# Substitutions in a nanobody designed against an Actinomycetes response regulator

The target is a response regulator transcription factor from Actinomycetes, possibly just one of its domains.

Target sequence: MGAGRRVIDPELAMSAWEIGDNPLTRREVEVLGLVAAGAETGQIATATNLSVGTVRNYLTTIVNKLGARNRIDALRTARENGWL

Starting nanobody (the binder), numbered sequentially rather than by an antibody scheme: DVQLVESGGGLVQAGGSLRLSCAASGFIPNVLIEYWGRQAPGKGREWVSGILGRNGRTAYASSVKGRFTISRDNAKNTLYLQMNNLKPEDTALYYCVKLAYYGDDDSPDRRVEEYWGQGTQVTVSS

All structures and outcomes here are computed predictions, and none has been confirmed by experiment.

## 1. Arg54 to Ser, Val112 to Thr

Changing Arg54 to Ser in CDR2 and Val112 to Thr in CDR3 left the nanobody a far stronger predicted binder, and both substitutions were kept. Arg54 had formed a salt bridge with the target's Glu30 but crowded its like-charged Arg27. Serine hydrogen-bonded to Glu30 without that repulsion. Thr112 gave up valine's contacts with target Val29 and Trp83 but hydrogen-bonded to the backbone of Gly82 and Leu84. Either substitution could have contributed.

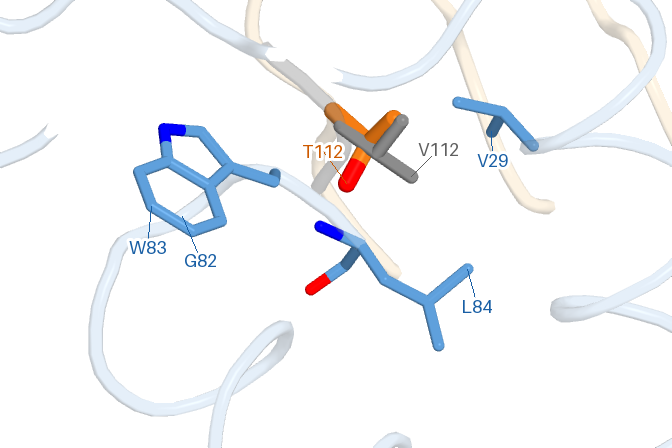
Val112 to Thr, with the old side chain gray, the new one orange and the target's Val29, Gly82, Trp83 and Leu84 blue. Throughout, dashed lines are the polar contacts of just the one model drawn; only those that persist from model to model count as bonds in the text.

## 2. Ser54 to Phe, Ala59 to Ser, Arg110 to Ser

The variant with Ser54 to Phe, Ala59 to Ser and Arg110 to Ser was predicted to bind far more weakly than the best design so far. It had no reliable pose. Phenylalanine cannot hydrogen-bond to the target's Glu30, and serine is probably too short to replace Arg110's bonds to the target backbone at Asn22 and Leu24.

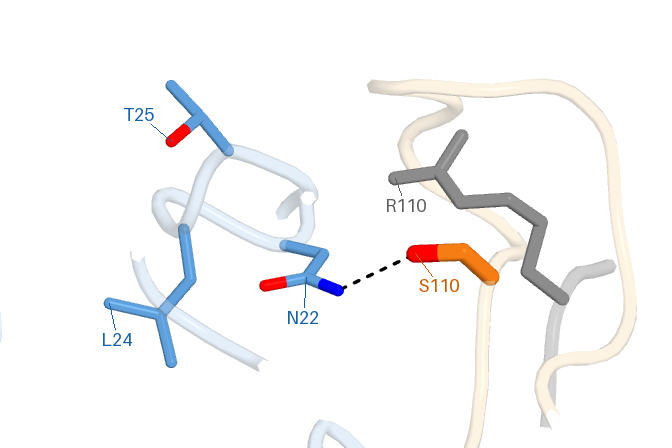
Arg110 to Ser, with target Asn22, Leu24 and Thr25.

## 3. Thr112 to Val

Reverting Thr112 to Val was unfavorable for predicted binding. Valine kept the backbone pairing with target Gly82 and regained contact with Trp83, but lost the hydrogen bond to Leu84's backbone. The two side chains are nearly the same shape, which suggests that threonine's hydroxyl was useful here.

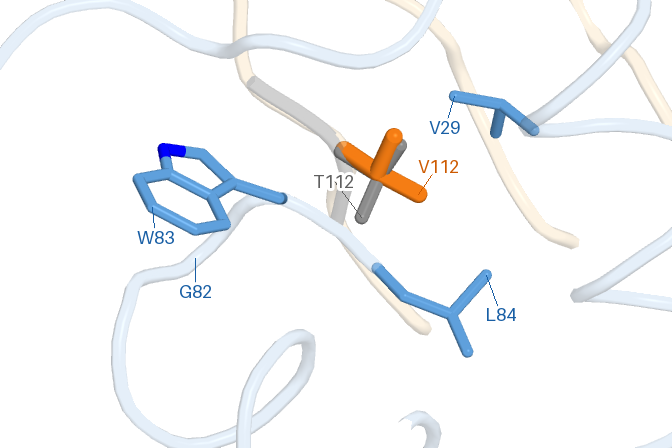
Thr112 to Val, with the old binder laid onto the new pose beside target Val29, Gly82, Trp83 and Leu84.

## 4. Leu52 to Ile

There was reason to expect that Leu52 to Ile, in CDR2, would make binding much weaker. Leucine lay against the target's Glu30 and Thr48, whereas isoleucine met Glu30 and Ala47. The hydrogen bonds from binder Ser54 and Asn55 disappeared, despite new CDR3 contacts. Branching closer to the backbone may have unsettled the loop.

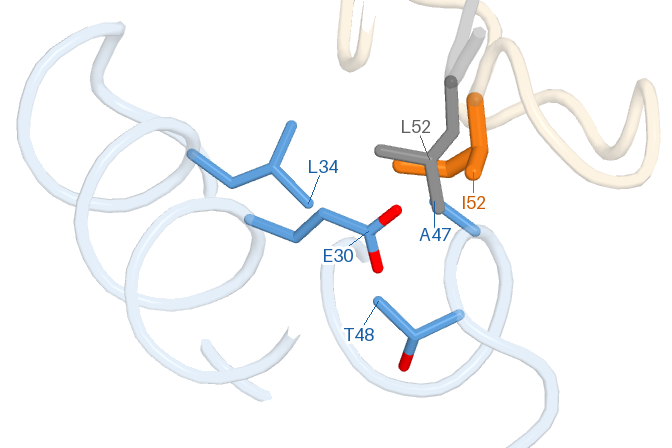
Leu52 to Ile, with target Glu30, Leu34, Ala47 and Thr48.

## 5. Tyr35 to Ala

Tyr35 to Ala, in CDR1, left a far weaker predicted binder that could not be placed reliably. The ring had rested on the target's Ala37, and a methyl group probably could not fill that space.

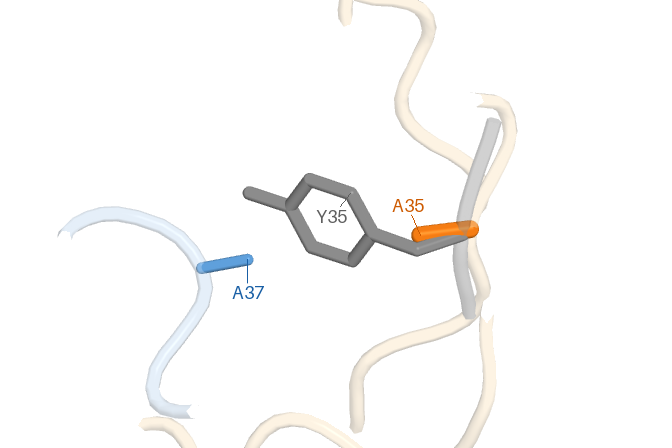
Tyr35 to Ala, laid onto the earlier design's pose beside target Ala37.

## 6. Thr58 to Ser

The Thr58 to Ser variant was predicted to bind more strongly than the best design so far, and replaced it. Both residues only grazed the target's Thr46 and Ala47 from CDR2, so the contacts did not explain the gain.

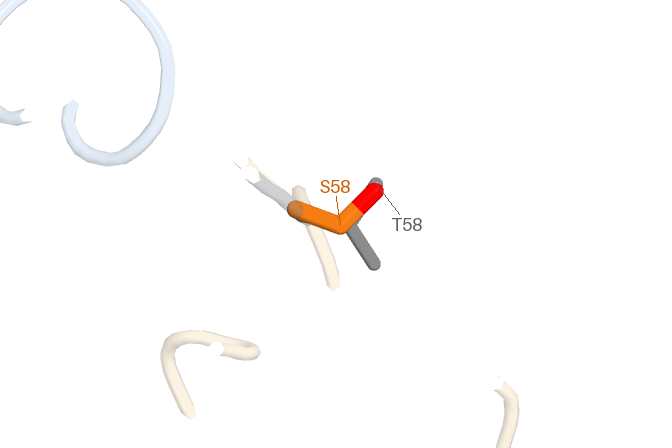
Thr58 to Ser, with no target residue close enough to draw.

## 7. Leu32 to Glu, Ser54 to Phe, Ser58 to Gly

Combining Leu32 to Glu, Ser54 to Phe and Ser58 to Gly was highly unfavorable for predicted binding. No dependable pose emerged. Leu32, in CDR1, had nestled against the target's Arg26, Val29 and Glu30, where glutamate might be repelled by Glu30. Phe54 again removed a hydroxyl, and the effects could not be separated.

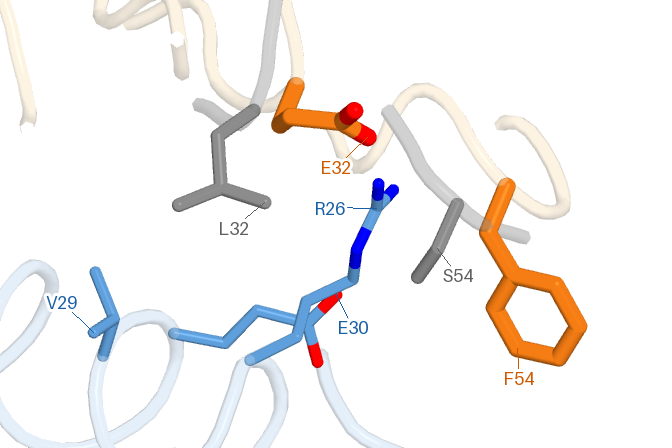
Leu32 to Glu and Ser54 to Phe, laid onto the earlier design's pose beside target Arg26, Val29 and Glu30.

## 8. Leu32 to Tyr

Leu32 to Tyr alone was expected to make binding much weaker. The variant found no convincing pose, perhaps because a rigid ring could not fit where leucine had met the target's Arg26, Val29 and Glu30.

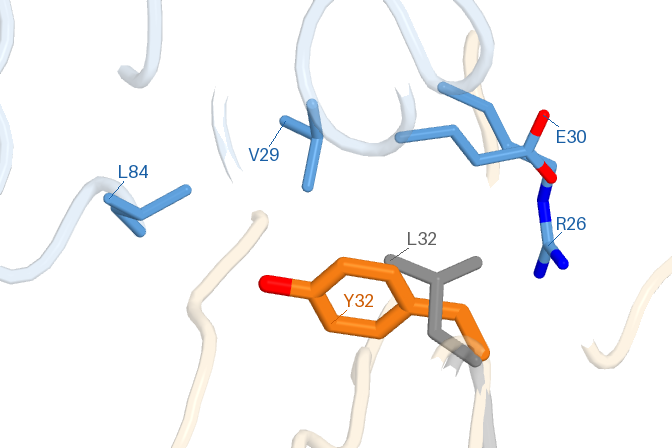
Leu32 to Tyr, with target Arg26, Val29, Glu30 and Leu84.

## 9. Ala59 to Ile, Asp105 to Asn, Asp106 to Arg

Ala59 to Ile, Asp105 to Asn and Asp106 to Arg left a far weaker predicted binder with an uncertain pose. Ala59 had sat against the target's Gln43 and Thr46, possibly leaving little room for isoleucine. Asp105 only brushed target Arg26 and Asp106 had no lasting contact, but making CDR3 more positive near that arginine may also have hurt.

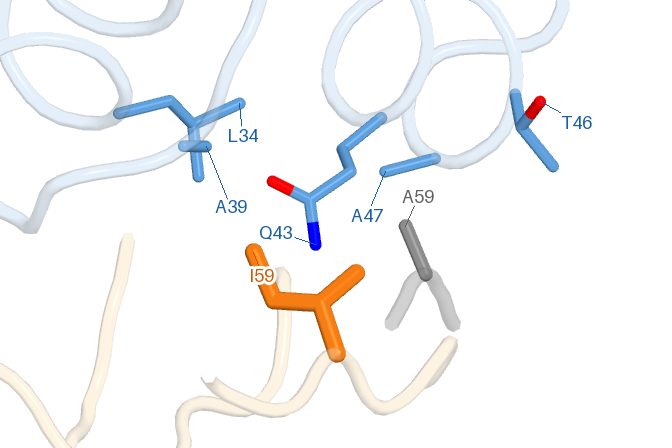
Ala59 to Ile, with target Leu34, Ala39, Gln43, Thr46 and Ala47.

## 10. Leu32 to Phe, Glu114 to Gly

The variant with Leu32 to Phe and Glu114 to Gly was predicted to bind far more weakly than the best design so far. Its placement was unreliable. It put another ring at position 32 and removed CDR3's salt bridge to the target's Arg79, and either could have been responsible.

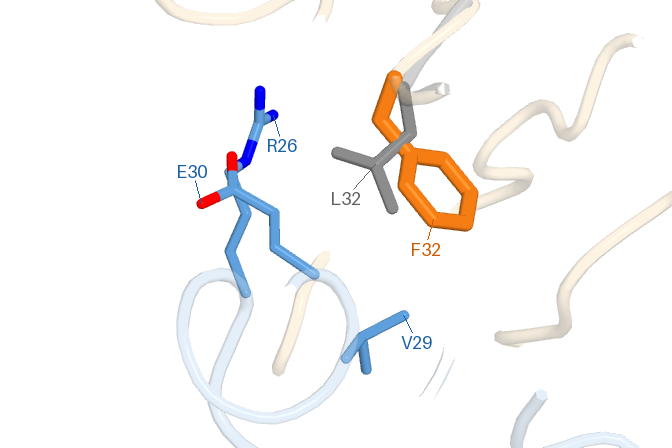
Leu32 to Phe, laid onto the earlier design's pose beside target Arg26, Val29 and Glu30.

## 11. Leu32 to Val, Ala59 to Val

Leu32 to Val with Ala59 to Val was strongly unfavorable for modelled binding. Val32 kept leucine's partners, but the pose shifted, and position 59 moved from the target's Gln43 and Thr46 to its Leu34 and Ala37. Extra bulk at 59 may have forced the move, though it was not tested alone.

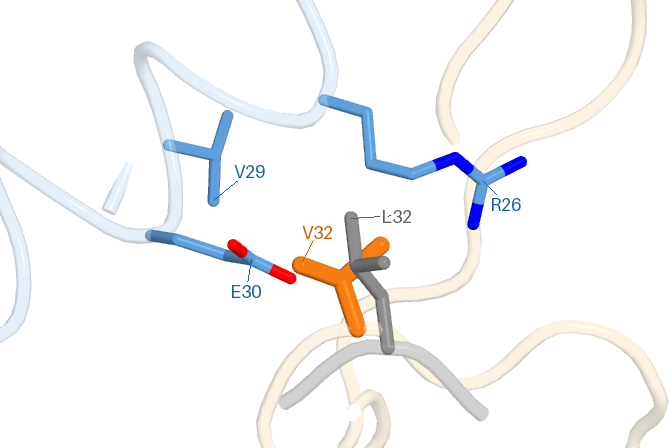
Leu32 to Val, with the old binder laid onto the new pose beside target Arg26, Val29 and Glu30.

## 12. Arg57 to Lys, Asp109 to Phe

There was reason to expect much weaker binding from Arg57 to Lys with Asp109 to Phe. Lysine kept the charge and the contacts with target Ala47 and Asn49, but lost the hydrogen bond to Thr46's backbone, which may need arginine's longer reach. Phe109 merely skimmed target Trp17 and Gly20, where aspartate had made no steady contact.

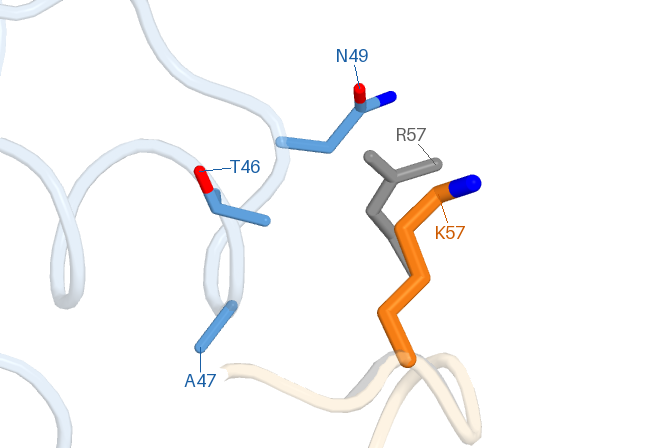
Arg57 to Lys, with the old binder laid onto the new pose beside target Thr46, Ala47 and Asn49.

## 13. Tyr35 to His, Ser54 to Arg, Asp105 to Ala

Tyr35 to His, Ser54 to Arg and Asp105 to Ala left a far weaker predicted binder. His35 still touched the target's Ala37, and Ala105 lay against its Arg26 without a complementary charge. Arg54 restored the salt bridge to target Glu30 but also the repulsion from Arg27, one plausible contributor to the loss.

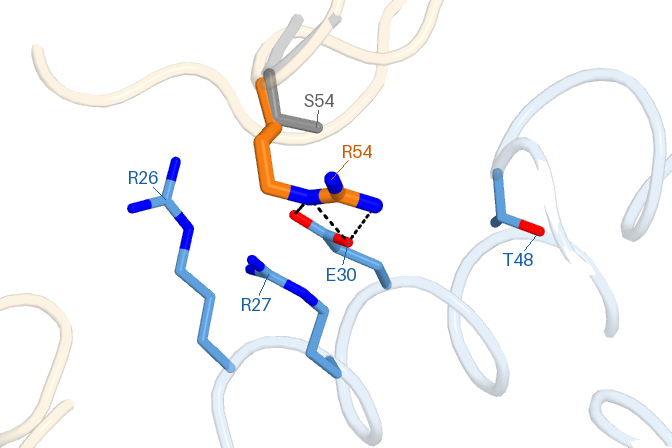
Ser54 to Arg, with target Arg26, Arg27, Glu30 and Thr48.

## 14. Ser54 to Gly, Tyr101 to Ser

The variant with Ser54 to Gly and Tyr101 to Ser was modelled as far weaker than the best design so far. It lacked a trustworthy pose, having shed both the hydroxyl that bonded to the target's Glu30 and the CDR3 ring that leaned on its Arg26.

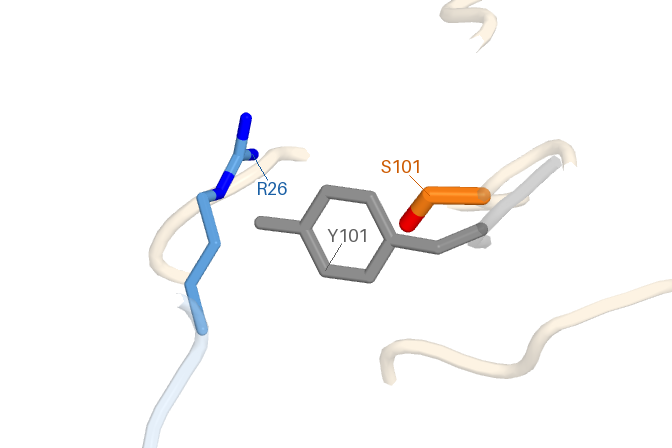
Tyr101 to Ser, laid onto the earlier design's pose beside target Arg26.

## 15. Asp109 to Asn, Glu113 to Tyr, Glu114 to Asp

Asp109 to Asn, Glu113 to Tyr and Glu114 to Asp were together favorable for predicted binding, and all were kept. Asn109 lightly touched target Gly20, Asp21 and Asn22, position 113 still made no steady contact, and Asp114 preserved the salt bridge to target Arg79.

Elsewhere, binder Asp105 formed a salt bridge with target Arg26, and binder Arg111 engaged Trp83 and the backbone of Asn81. Shedding negative charge may have helped CDR3 settle near the target's Asp21, but no single substitution could be credited.

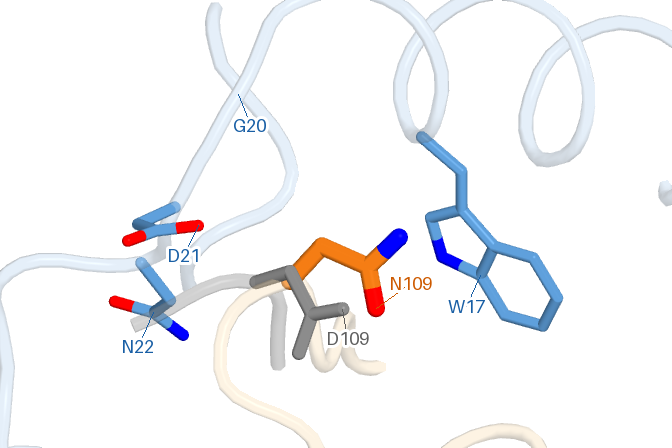
Asp109 to Asn, with the old binder laid onto the new pose beside target Trp17, Gly20, Asp21 and Asn22.

## 16. Thr112 to Val, Tyr113 to Lys, Asp114 to Glu

Thr112 to Val, Tyr113 to Lys and Asp114 to Glu were expected to make binding neither appreciably stronger nor weaker, and were not adopted. Valine again lost the hydrogen bond to target Leu84, Lys113 made no lasting contact, and Glu114 still paired with target Arg79. New contacts from binder Trp47 and Leu52 to target Leu34 may have offset valine's cost.

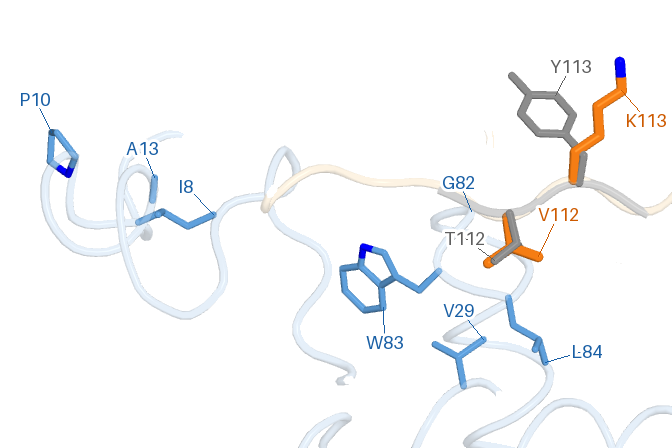
Thr112 to Val and Tyr113 to Lys, with target residues including Val29, Gly82, Trp83 and Leu84.

## 17. Tyr101 to Trp, Arg111 to Asn

Tyr101 to Trp with Arg111 to Asn left a weaker predicted binder. Tryptophan spread from the target's Arg26 onto Thr25 and Val29. The shorter Asn111, however, lost arginine's hydrogen bonds to the target backbone at Gly20 and Asn81 and its contact with Trp83, possibly outweighing the added packing.

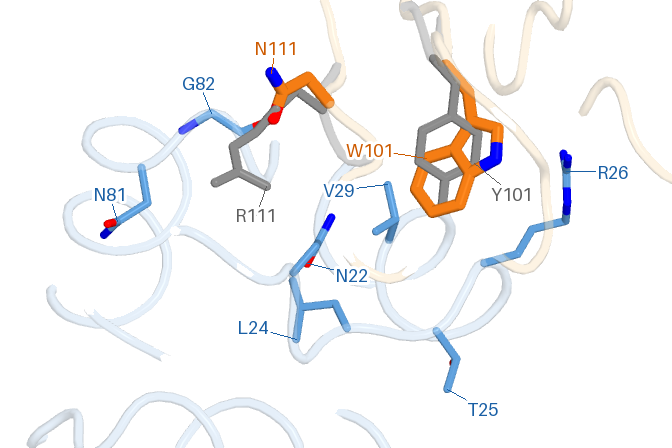
Arg111 to Asn and Tyr101 to Trp, with target residues including Thr25, Arg26, Val29, Asn81 and Gly82.

## 18. Tyr102 to Phe

The Tyr102 to Phe variant was predicted to bind more weakly than the best design so far. Neither CDR3 ring touched the target consistently, so the contacts left the cost of removing the hydroxyl unexplained.

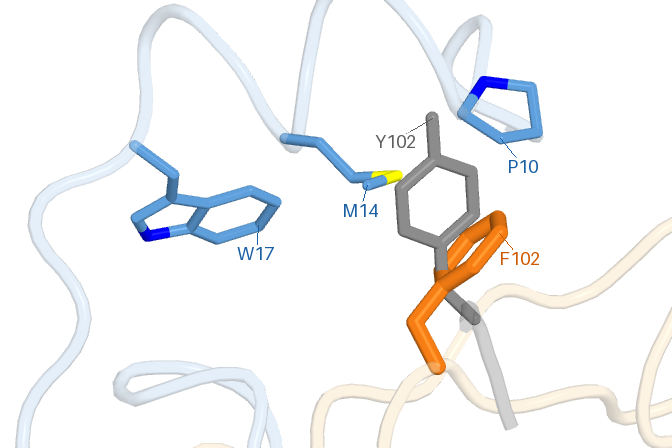
Tyr102 to Phe, with target Pro10, Met14 and Trp17.

## 19. Ser54 to Gly, Leu99 to Met, Tyr101 to Leu

Ser54 to Gly, Leu99 to Met and Tyr101 to Leu were together unfavorable for predicted binding. Gly54 lost the hydrogen bond to target Glu30, position 99 moved from target Leu84 to Gly33, and Leu101 only grazed Val29 instead of resting on Arg26. Binder Arg111 also lost its bond to target Asn81, so several losses may have added up.

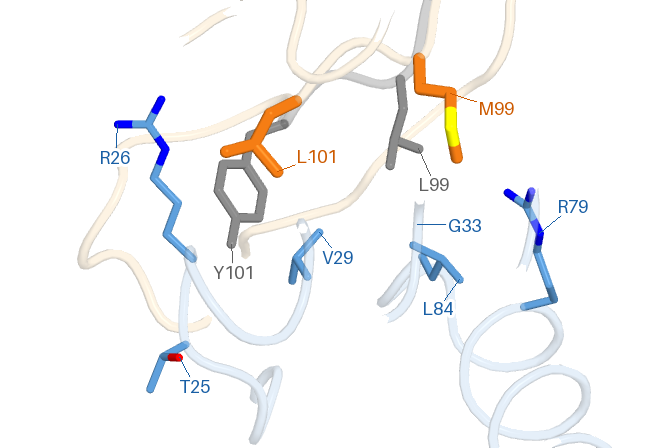
Leu99 to Met and Tyr101 to Leu, with target residues including Arg26, Val29, Gly33 and Leu84.

## What this target wants from a binder

Variant 15 was the best overall, with a confidently modelled interface and far stronger predicted binding than the start. It carried Ser54, Ser58, Asn109, Thr112, Tyr113 and Asp114.

Final sequence: DVQLVESGGGLVQAGGSLRLSCAASGFIPNVLIEYWGRQAPGKGREWVSGILGSNGRSAYASSVKGRFTISRDNAKNTLYLQMNNLKPEDTALYYCVKLAYYGDDDSPNRRTYDYWGQGTQVTVSS

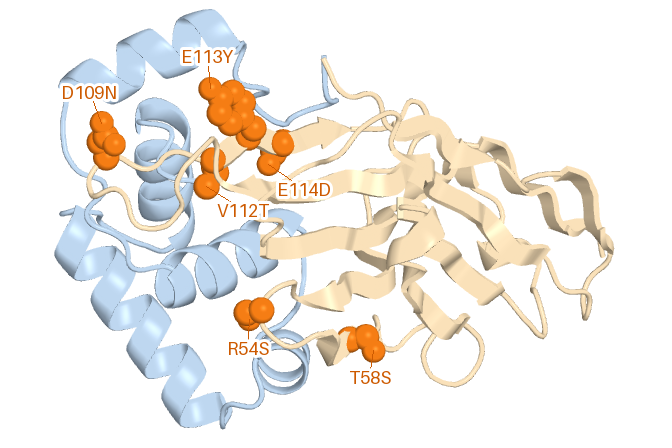
The final complex, with the target pale blue, the binder pale orange and side chains that differ from the start as orange spheres.

The predictions favored a closely fitting nonpolar core, with binder Leu32, Ile33, Tyr35, Trp47, Leu52 and Ala59 covering the target's surface from Arg26 to Thr48. Single substitutions supported leucine at 32 and 52 and tyrosine at 35, while the case for alanine at 59 rested on combinations.

Around that core, they favored hydrogen bond donors: a small serine at 54 for the target's Glu30, and Asn55, Arg57, Arg110, Arg111 and Thr112 for its exposed backbone. Binder Tyr101 and Asp105 met target Arg26, and either acidic residue at 114 could pair with Arg79. Ser58 and Tyr102 were also preferred, for reasons the contacts did not reveal.

The predictions argued against a ring at 32, isoleucine at 52 and alanine at 35. Less directly, they discouraged bulk at 59, positive charge beside the target's Arg27, and shortening the arginines that reach its backbone.